# Mutating a minibinder against MAU2

A methionine lies at the centre of this largely helical site, with leucines and isoleucines around it and polar side chains toward the rim. The target was the MAU2 chromatid cohesion factor homolog from Pancrustacea, and the binder was a 63-residue minibinder. Nothing was tested at the bench, so all structures and effects on binding are model predictions.

Target sequence: MSLQPASSQTATTSQDACYISLLGLAEYFRTSQPPNIINCIQCLQALFTFHPPSKVEARTHLQMGQTLMAYTNNIDLARTHLETAWKLSEPLLNFDDVKFDTASLLAELYTQTEQSSLAKAMLRKAIELSQNNVYWHCKLLLQLAQLHANDKEYTLASELLAVGAESAEEANATYLKVLFLLSRAMILMIERKTNDVLALLNSAGAIIDNHITNPHHKEYQRCFS

Starting binder: MSEKARQISLFRRLLRLLKYFPPSLFEFAVKLFREALRNDDDGFFDDDDRDEFEDILDDFEDD

Co-folded model of the target and the binder:
């Protein structure tokens, strides 16, 4: 079932089934109870020997970096894989899940290794590229605002959260807007800016009262779980 | 109501809204508020308010 002409450089249905199966098995092993990290890594390493196309190669690097970061002490190898996944995925179209998941994980890795400036720079780049994807745009804005707040850069955190609320409003993403309003109220409360906090809580409260029982708005909450 | 009482009321209102956060944002919010309670050099929170807010945060983390 694996016969492919040498002239076929694009993934075929049979090659696609192979890549999907190995990536699926790697994820199955990583999420097992207990995780089978050895078999997960072996599945991913086998993928590299098949000379995969750029999208499959990028996803393989992402899963390798994620697995190494979560389950091993080899942070340098995890970084190398994640940086390769970013390089491969950044120019590609219709590849948002790999591209922005990679950026988010790189920012986490840079934060863990005391490279906060690199984490912020990575997130700013990803935010710029994510403007047509409301889910990733909002998730990355929240992540960057958290980094600034962790460094006590409350003005920068508050400004990012205001941008996020405006983006959520323009996308009619009312639950995401509530997240930004409440997050900004948190920052402003720490700064004792009471009048601004009151305005934000009143706005968030009105949305919650109108939409809390609406099942469609709960979908965004689950997406951020 | 005094300005301090209004600020404490707003802080309490914010704490009750933490239940609408997804898990990662919720963990960040709890950390941030505990730091605000512990680093209260101005004496903004009295002992009763601090005890109430710490109990609220503890109940969230036990869930």
């Amino acid at each position: 079932m694996s016969l492919q002409p040498a002239s076929s450089q694009t993934a075929t249905t049979s090659q696609d089934a192979c890549y999907i199966s190995l990536l699926g098995l790697a994820e199955y092993f990583r999420t097992s109870q207990p995780p089978n990290i050895i078999n997960c890594i072996q599945c991913l390493q086998a993928l590299f020997t098949f000379h995969p196309p750029s999208k499959v190669e990028a996803r393989t690097h992402l899963q390798m970096g994620q697995t190494l970061m979560a389950y091993t002490n080899n942070i340098d190898l995890a970084r190398t894989h994640l940086e390769t996944a970013w390089k491969l995925s950044e120019p590609l179209l219709n590849f948002d899940d790999v591209k922005f998941d990679t950026a988010s994980l790189l920012a986490e890795l840079y934060t863990q290794t005391e490279q906060s400036s690199l984490a912020k720079a990575m997130l700013r780049k990803a935010i710029e590229l994510s403007q047509n994807n409301v889910y990733w745009h909002c998730k990355l804005l929240l992540q960057l605002a958290q980094l600034h707040a962790n460094d006590k850069e409350y003005t920068l955190a508050s400004e990012l959260l205001a941008v996020g609320a405006e983006s959520a409003e323009e996308a009619n993403a009312t639950y995401l807007k509530v997240l930004f309003l409440l997050s900004r109220a948190m920052i402003l409360m720490i700064e004792r800016k009471t009048n601004d906090v009151l305005a934000l809580l009143n706005s968030a409260g009105a949305i919650i009262d109108n939409h809390i029982t609406n099942p469609h708005h709960k979908e965004y909450q689950r997406c951020f779980s | 109501m005094s300005e301090k009482a209004r600020q404490i009321s707003l802080f309490r209102r914010l704490l009750r809204l933490l239940k609408y956060f997804p898990p990662s944002l919720f963990e960040f919010a709890v950390k941030l508020f505990r730091e605000a309670l512990r680093n209260d050099d101005d004496g903004f929170f009295d002992d009763d308010d601090r005890d109430e807010f710490e109990d609220i945060l503890d109940d969230f983390e036990d869930d």

Residues numbered up to 63 belong to the binder, and all higher numbers to the target. The binder's first two helices and the loop between them lay across the site, around that methionine, M186. Each trial was built on and compared with the best design so far, called the reference.

Trial 1. Q to E at position 7 was paired with R to I at position 13, both in the first helix. Q7 had hydrogen-bonded to T194, and R13 to N202 and the backbone of L201. In this variant, the predicted interaction with the target was weakened. E7 formed a salt bridge with R192, but I13 had no steady contact. The new charge pair apparently did not offset the lost contacts, and the reference stood.

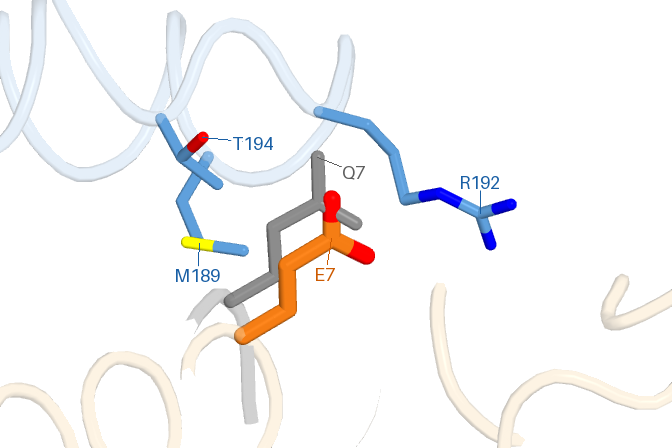
Q to E at position 7 near M189, R192 and T194, with the old side chain gray, the new one orange and target residues blue. These views use one predicted model apiece and draw its polar contacts as dashes; the description keeps to bonds found in a majority of the models.

Trial 2. The mutations were E to F at position 3, which had grazed T194, and L to Y at position 32, which had rested on M186 and I190 from the second helix. On this prediction, the pair would make binding much weaker. F3 met R192, while Y32 lay against Q146, A149 and I187 instead. The larger ring may have fitted leucine's space poorly, though F3 could share the blame. Neither was kept.

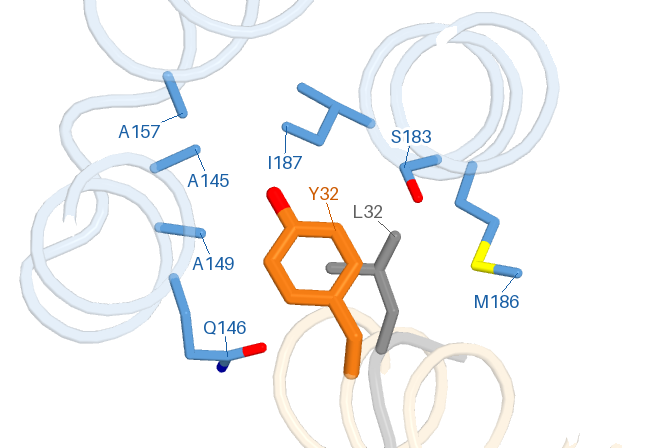
L to Y at position 32, with target residues including Q146, A149, M186 and I187.

Trial 3. R to L at position 13 removed the arginine bonded to L201 and N202, while D to P at position 42 changed a loop residue with no steady target contact. Predicted binding was severely impaired. The binder took a different pose, with neither new residue engaged. Lost hydrogen bonds or a stiffened loop could have been responsible, and both mutations were dropped.

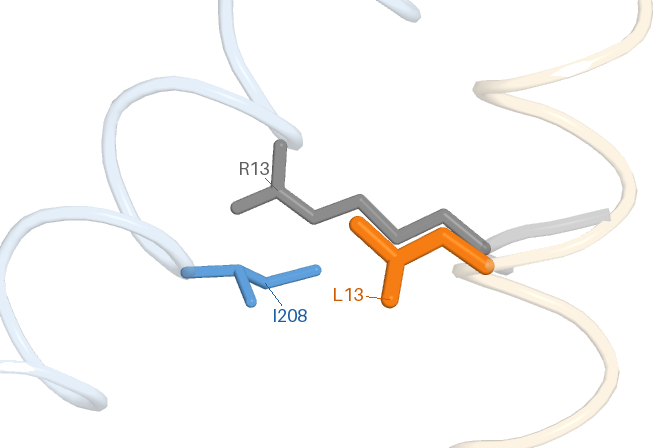
R to L at position 13, with target residue I208.

Trial 4. R to V at position 13 replaced the same arginine, this time alone. Binding was evaluated in the model, and the mutation hurt it badly. V13 only brushed L201, and L17 lost its contact with L182. In this design, the arginine's reach and hydrogen bonds probably helped to seat the first helix. R13 stayed.

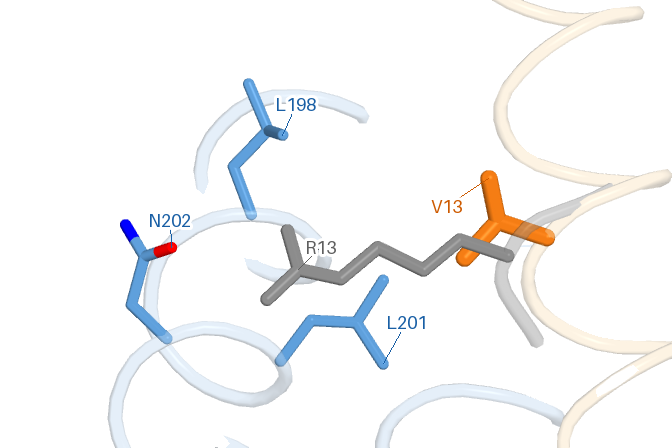
R to V at position 13, beside L198, L201 and N202.

Trial 5. F to V at position 21 came with F to Q at position 28. F21, in the loop, had covered L179, L182 and M186, and F28, in the second helix, had lain against Q146, A149 and M186. The modelled interaction was weakened. V21 retained only L179, and Q28 hardly reached the surface. Less coverage of the hydrophobic centre was the likely cost, and the pair was discarded.

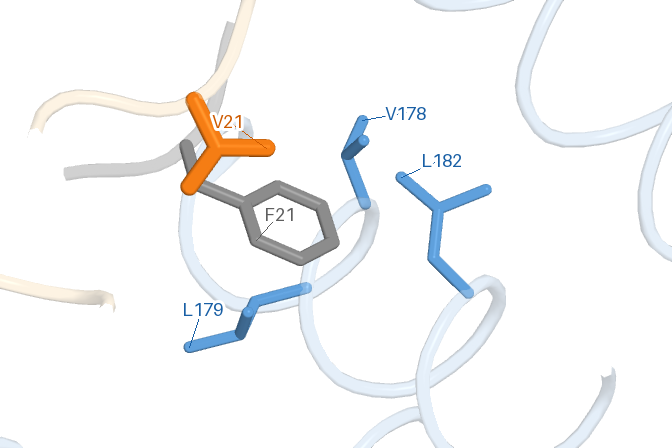
F to V at position 21, beside V178, L179 and L182.

Trial 6. The mutations were L to V at position 10, which had contacted L198, and F to I at position 21, over L179, L182 and M186. On this prediction, they would make binding weaker. The pose shifted, V10 only skimmed L201, and I21 had no steady contact. These smaller, branched side chains seemed too short to span the gap. The reference was unchanged.

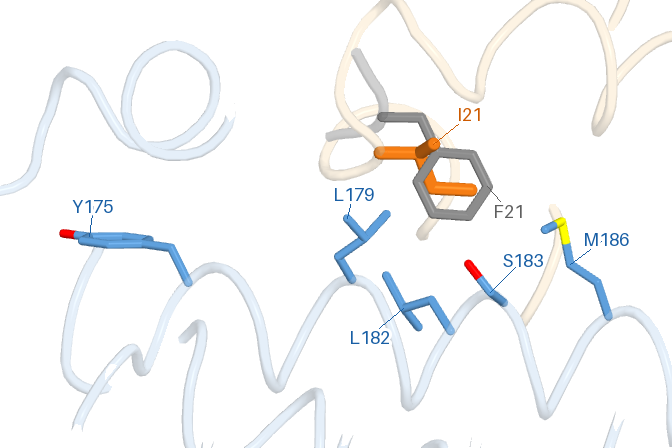
F to I at position 21, with target residues including L179, L182 and M186.

Trial 7. R to K at position 13 kept the positive charge on the side chain that had bonded to L201 and N202. Computed binding was strongly impaired. K13 formed a salt bridge with D209 instead, the pose shifted, and L14 left A185 and M186. Charge alone evidently did not reproduce the hydrogen-bonding geometry of arginine, which was retained.

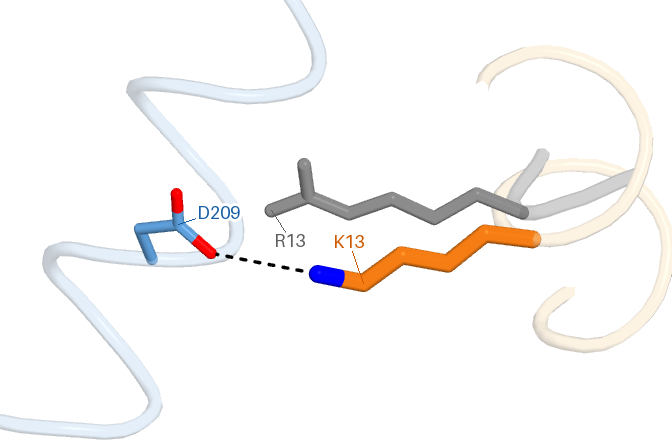
R to K at position 13, with target residue D209.

Trial 8. F to W at position 28 enlarged the ring lying against Q146, A149 and M186. When evaluated, the mutation helped predicted binding. W28 contacted Q146, M186 and I187 and hydrogen-bonded to N150. An indole offers both a broad nonpolar face and an NH donor, which probably suited this border between hydrophobic and polar surface. The variant became the reference.

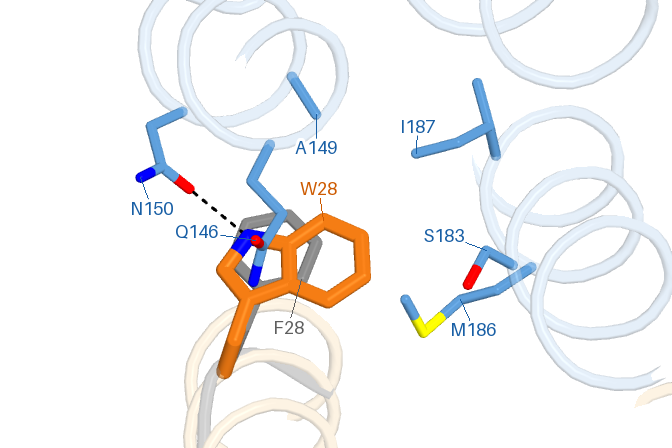
F to W at position 28, with target residues including Q146, N150, M186 and I187.

Trial 9. F to R at position 11 was combined with Y to G at position 20. F11 had rested on M189, while Y20, ending the first helix, had contacted I208 and I212 and made a backbone hydrogen bond to Y175. The predicted interaction was greatly weakened. R11 scarcely met M189, G20 had no steady contact, and the pose shifted. Lost aromatic packing was a plausible cause, as was glycine loosening the helix. Neither was kept.

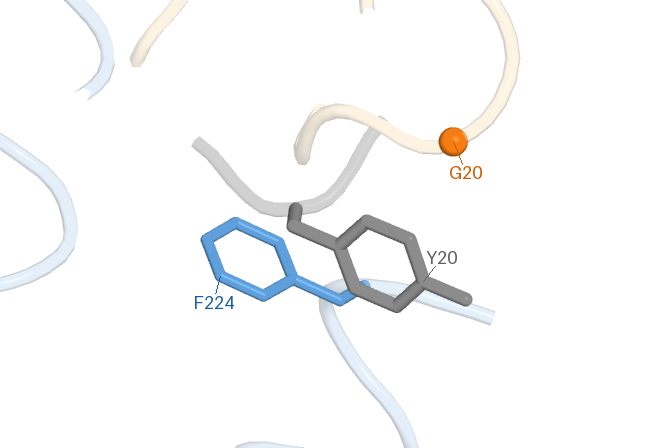
Y to G at position 20, with target residue F224.

Trial 10. The mutations were L to G at position 32, which had touched M186 and I190, and E to Y at position 54, in the third helix and without steady target contact. On this prediction, they would make binding stronger. G32 only grazed I190 and Y54 stayed off the target, so their own contacts did not explain the gain. Elsewhere, E3 gained a hydrogen bond to T194 and Q7 to R192. Both mutations entered the reference.

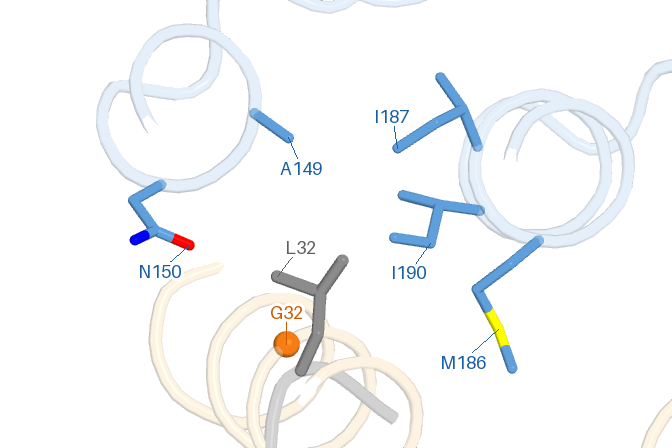
L to G at position 32, with target residues including A149, M186 and I190.

Trial 11. L to K at position 10 came with L to K at position 17. In the first helix, L10 had lain against V197, L198 and L201, and L17 against L182. Modelled binding was roughly preserved, though in a different pose. K10 touched L201 and hydrogen-bonded to N202, while K17 touched I208 and formed a salt bridge with D209. Polar contacts may have compensated for lost packing. The reference kept its leucines.

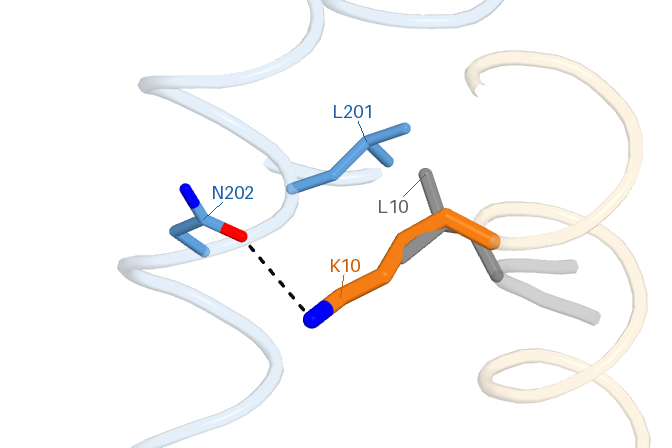
L to K at position 10, beside L201 and N202.

Trial 12. L to E at position 25 and A to I at position 36 both altered the second helix. L25 had lightly touched Q146, L179 and S183, and A36 had sat on I190. The pair was evaluated and hurt predicted binding severely. E25 met Y175, I36 still contacted I190, and W28 lost I187. A charge near the hydrophobic patch or crowding at I190 might account for this. Both were dropped.

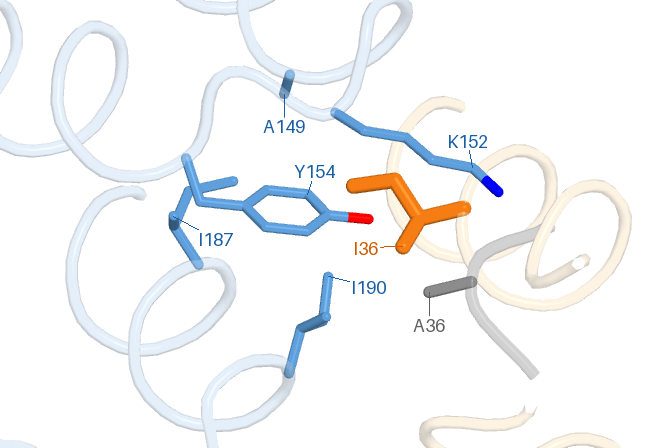
A to I at position 36, with target residues including K152, Y154 and I190.

Trial 13. G to L at position 32 restored the leucine where glycine had grazed I190. It came with N to T at position 39, a loop residue that lay against K152 and bonded to it through the backbone. The computed interaction was strengthened. L32 contacted A149 and I190, and T39 maintained the K152 contacts. Renewed packing and a steadier helix were plausible reasons, although leucine's share was not isolated. This became the reference.

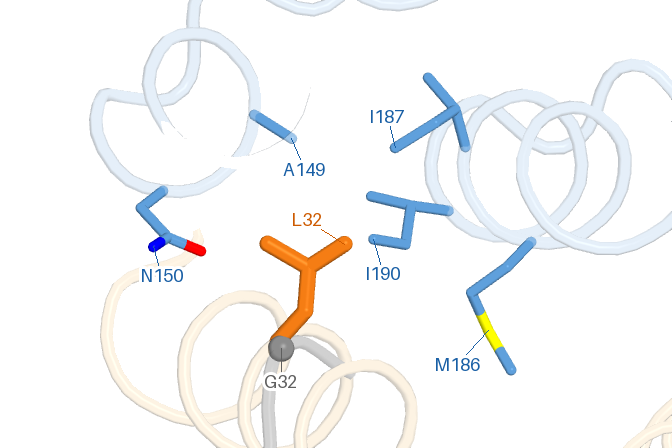
G to L at position 32, with target residues including A149, M186 and I190.

Trial 14. Q to L at position 7 replaced an amide that by now hydrogen-bonded to R192 and T194. On this prediction, it would make binding weaker. L7 settled against M189, and the hydrogen bond from E3 to T194 also disappeared. This edge of the site seemed to reward polar bonding over added hydrophobic surface, and Q7 stayed.

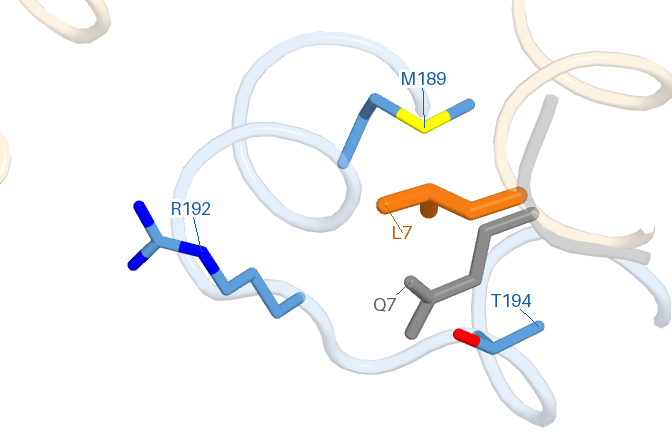
Q to L at position 7, beside M189, R192 and T194.

Trial 15. Q to Y at position 7, the partner of R192 and T194, was paired with F to E at position 53, which had brushed R192 from the third helix. Predicted binding was heavily impaired. Y7 lay against M189 and R192 and hydrogen-bonded to the M189 backbone, but no longer reached T194. E53 had no steady contact. Losing the T194 bond may have mattered, as might disturbing the binder's own packing. The reference stood.

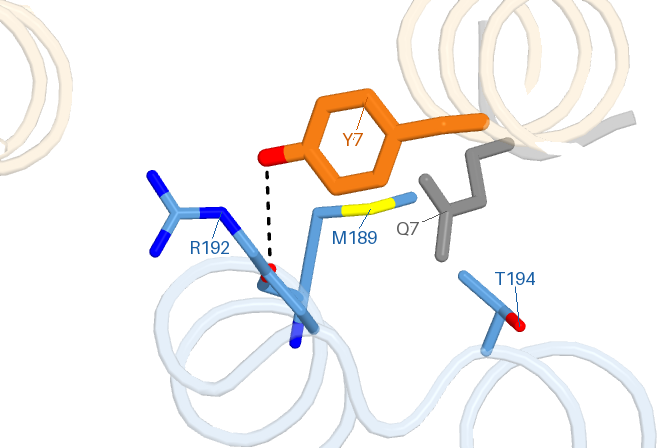
Q to Y at position 7, beside M189, R192 and T194.

Trial 16. The mutations were F to L at position 33, which had covered M186, M189 and I190 from the second helix, and F to E at position 45, a loop residue against I190 and R192. Evaluated in the model, they hurt binding. L33 kept M186 and I190 but lost M189, and E45 formed no steady contact despite the nearby arginine. Reduced aromatic coverage was the likely cause, and neither was kept.

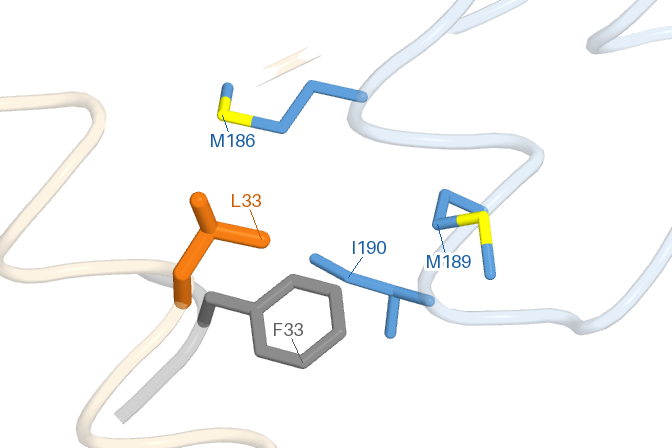
F to L at position 33, beside M186, M189 and I190.

Trial 17. R to I at position 13, still bonded to L201 and N202, came with T to S at position 39, against K152. The predicted interaction was about preserved. I13 lay against L201, unlike in trial 1, and S39 kept the backbone hydrogen bond to K152. Nonpolar packing may have sufficed in this background, so the need for arginine appeared to depend on context. The reference was retained.

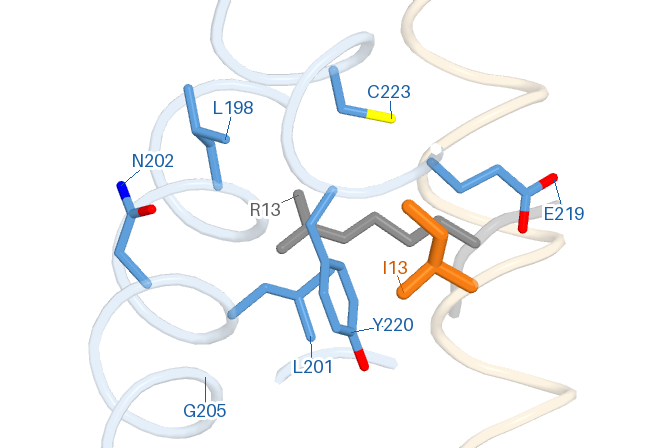
R to I at position 13, with target residues including L198, L201 and N202.

Trial 18. F to W at position 11 was combined with F to T at position 21. F11 had touched M186 and M189, and F21 had covered Y175, V178, L179 and L182. On this prediction, binding would be much weaker. W11 added A185, V197 and L201, but T21 kept only L179, the pose shifted, and hydrogen bonds to R192, T194 and N195 were lost. The bulkier ring may have displaced the first helix, or the loop may have lost its anchor. Both were discarded.

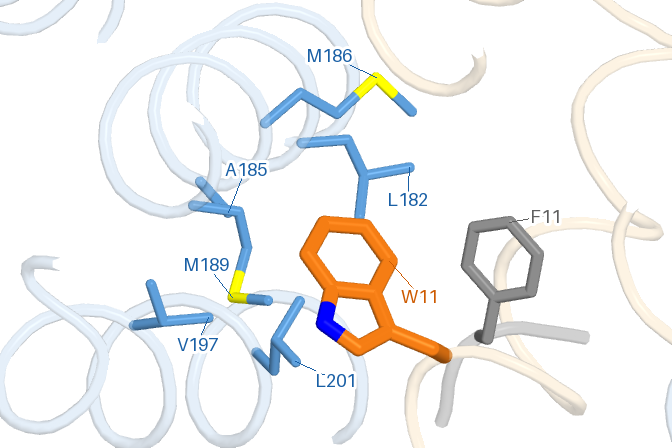
F to W at position 11, with target residues including M186, M189, V197 and L201.

The best design overall came from trial 13. It differed from the start by F to W at position 28, N to T at position 39 and E to Y at position 54. Its predicted binding was far better, and its interface was modelled with confidence.

Final binder: MSEKARQISLFRRLLRLLKYFPPSLFEWAVKLFREALRTDDDGFFDDDDRDEFYDILDDFEDD

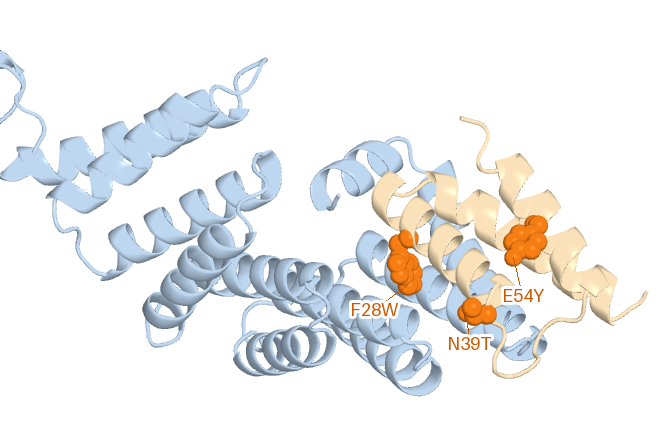
The final complex, with the target pale blue, the binder pale orange and side chains that differ from the start as orange spheres.

The predictions favored a broad hydrophobic face over the target's L179, L182, M186, M189, I190 and L201. The binder supplied it with leucines at positions 10, 14, 17, 18 and 32 and phenylalanines at 11, 21, 33, 44 and 45. Every variant with a smaller residue at 21 fared worse, though each carried a second mutation. Position 32 was less settled, since glycine also appeared in an improved design.

At the rim, the predictions favored side chains that could both pack and hydrogen-bond: tryptophan at 28 for N150, glutamine at 7 for R192 and T194, and arginine at 13 for L201 and N202. Tryptophan at 28 was the only gain traced to a single mutation. The predictions argued against leucine at 7 and against valine or lysine at 13, although isoleucine at 13 was tolerated in one later variant. They also disfavored trading interface aromatics for small or charged residues, and a new salt bridge alone was no sign of stronger predicted binding.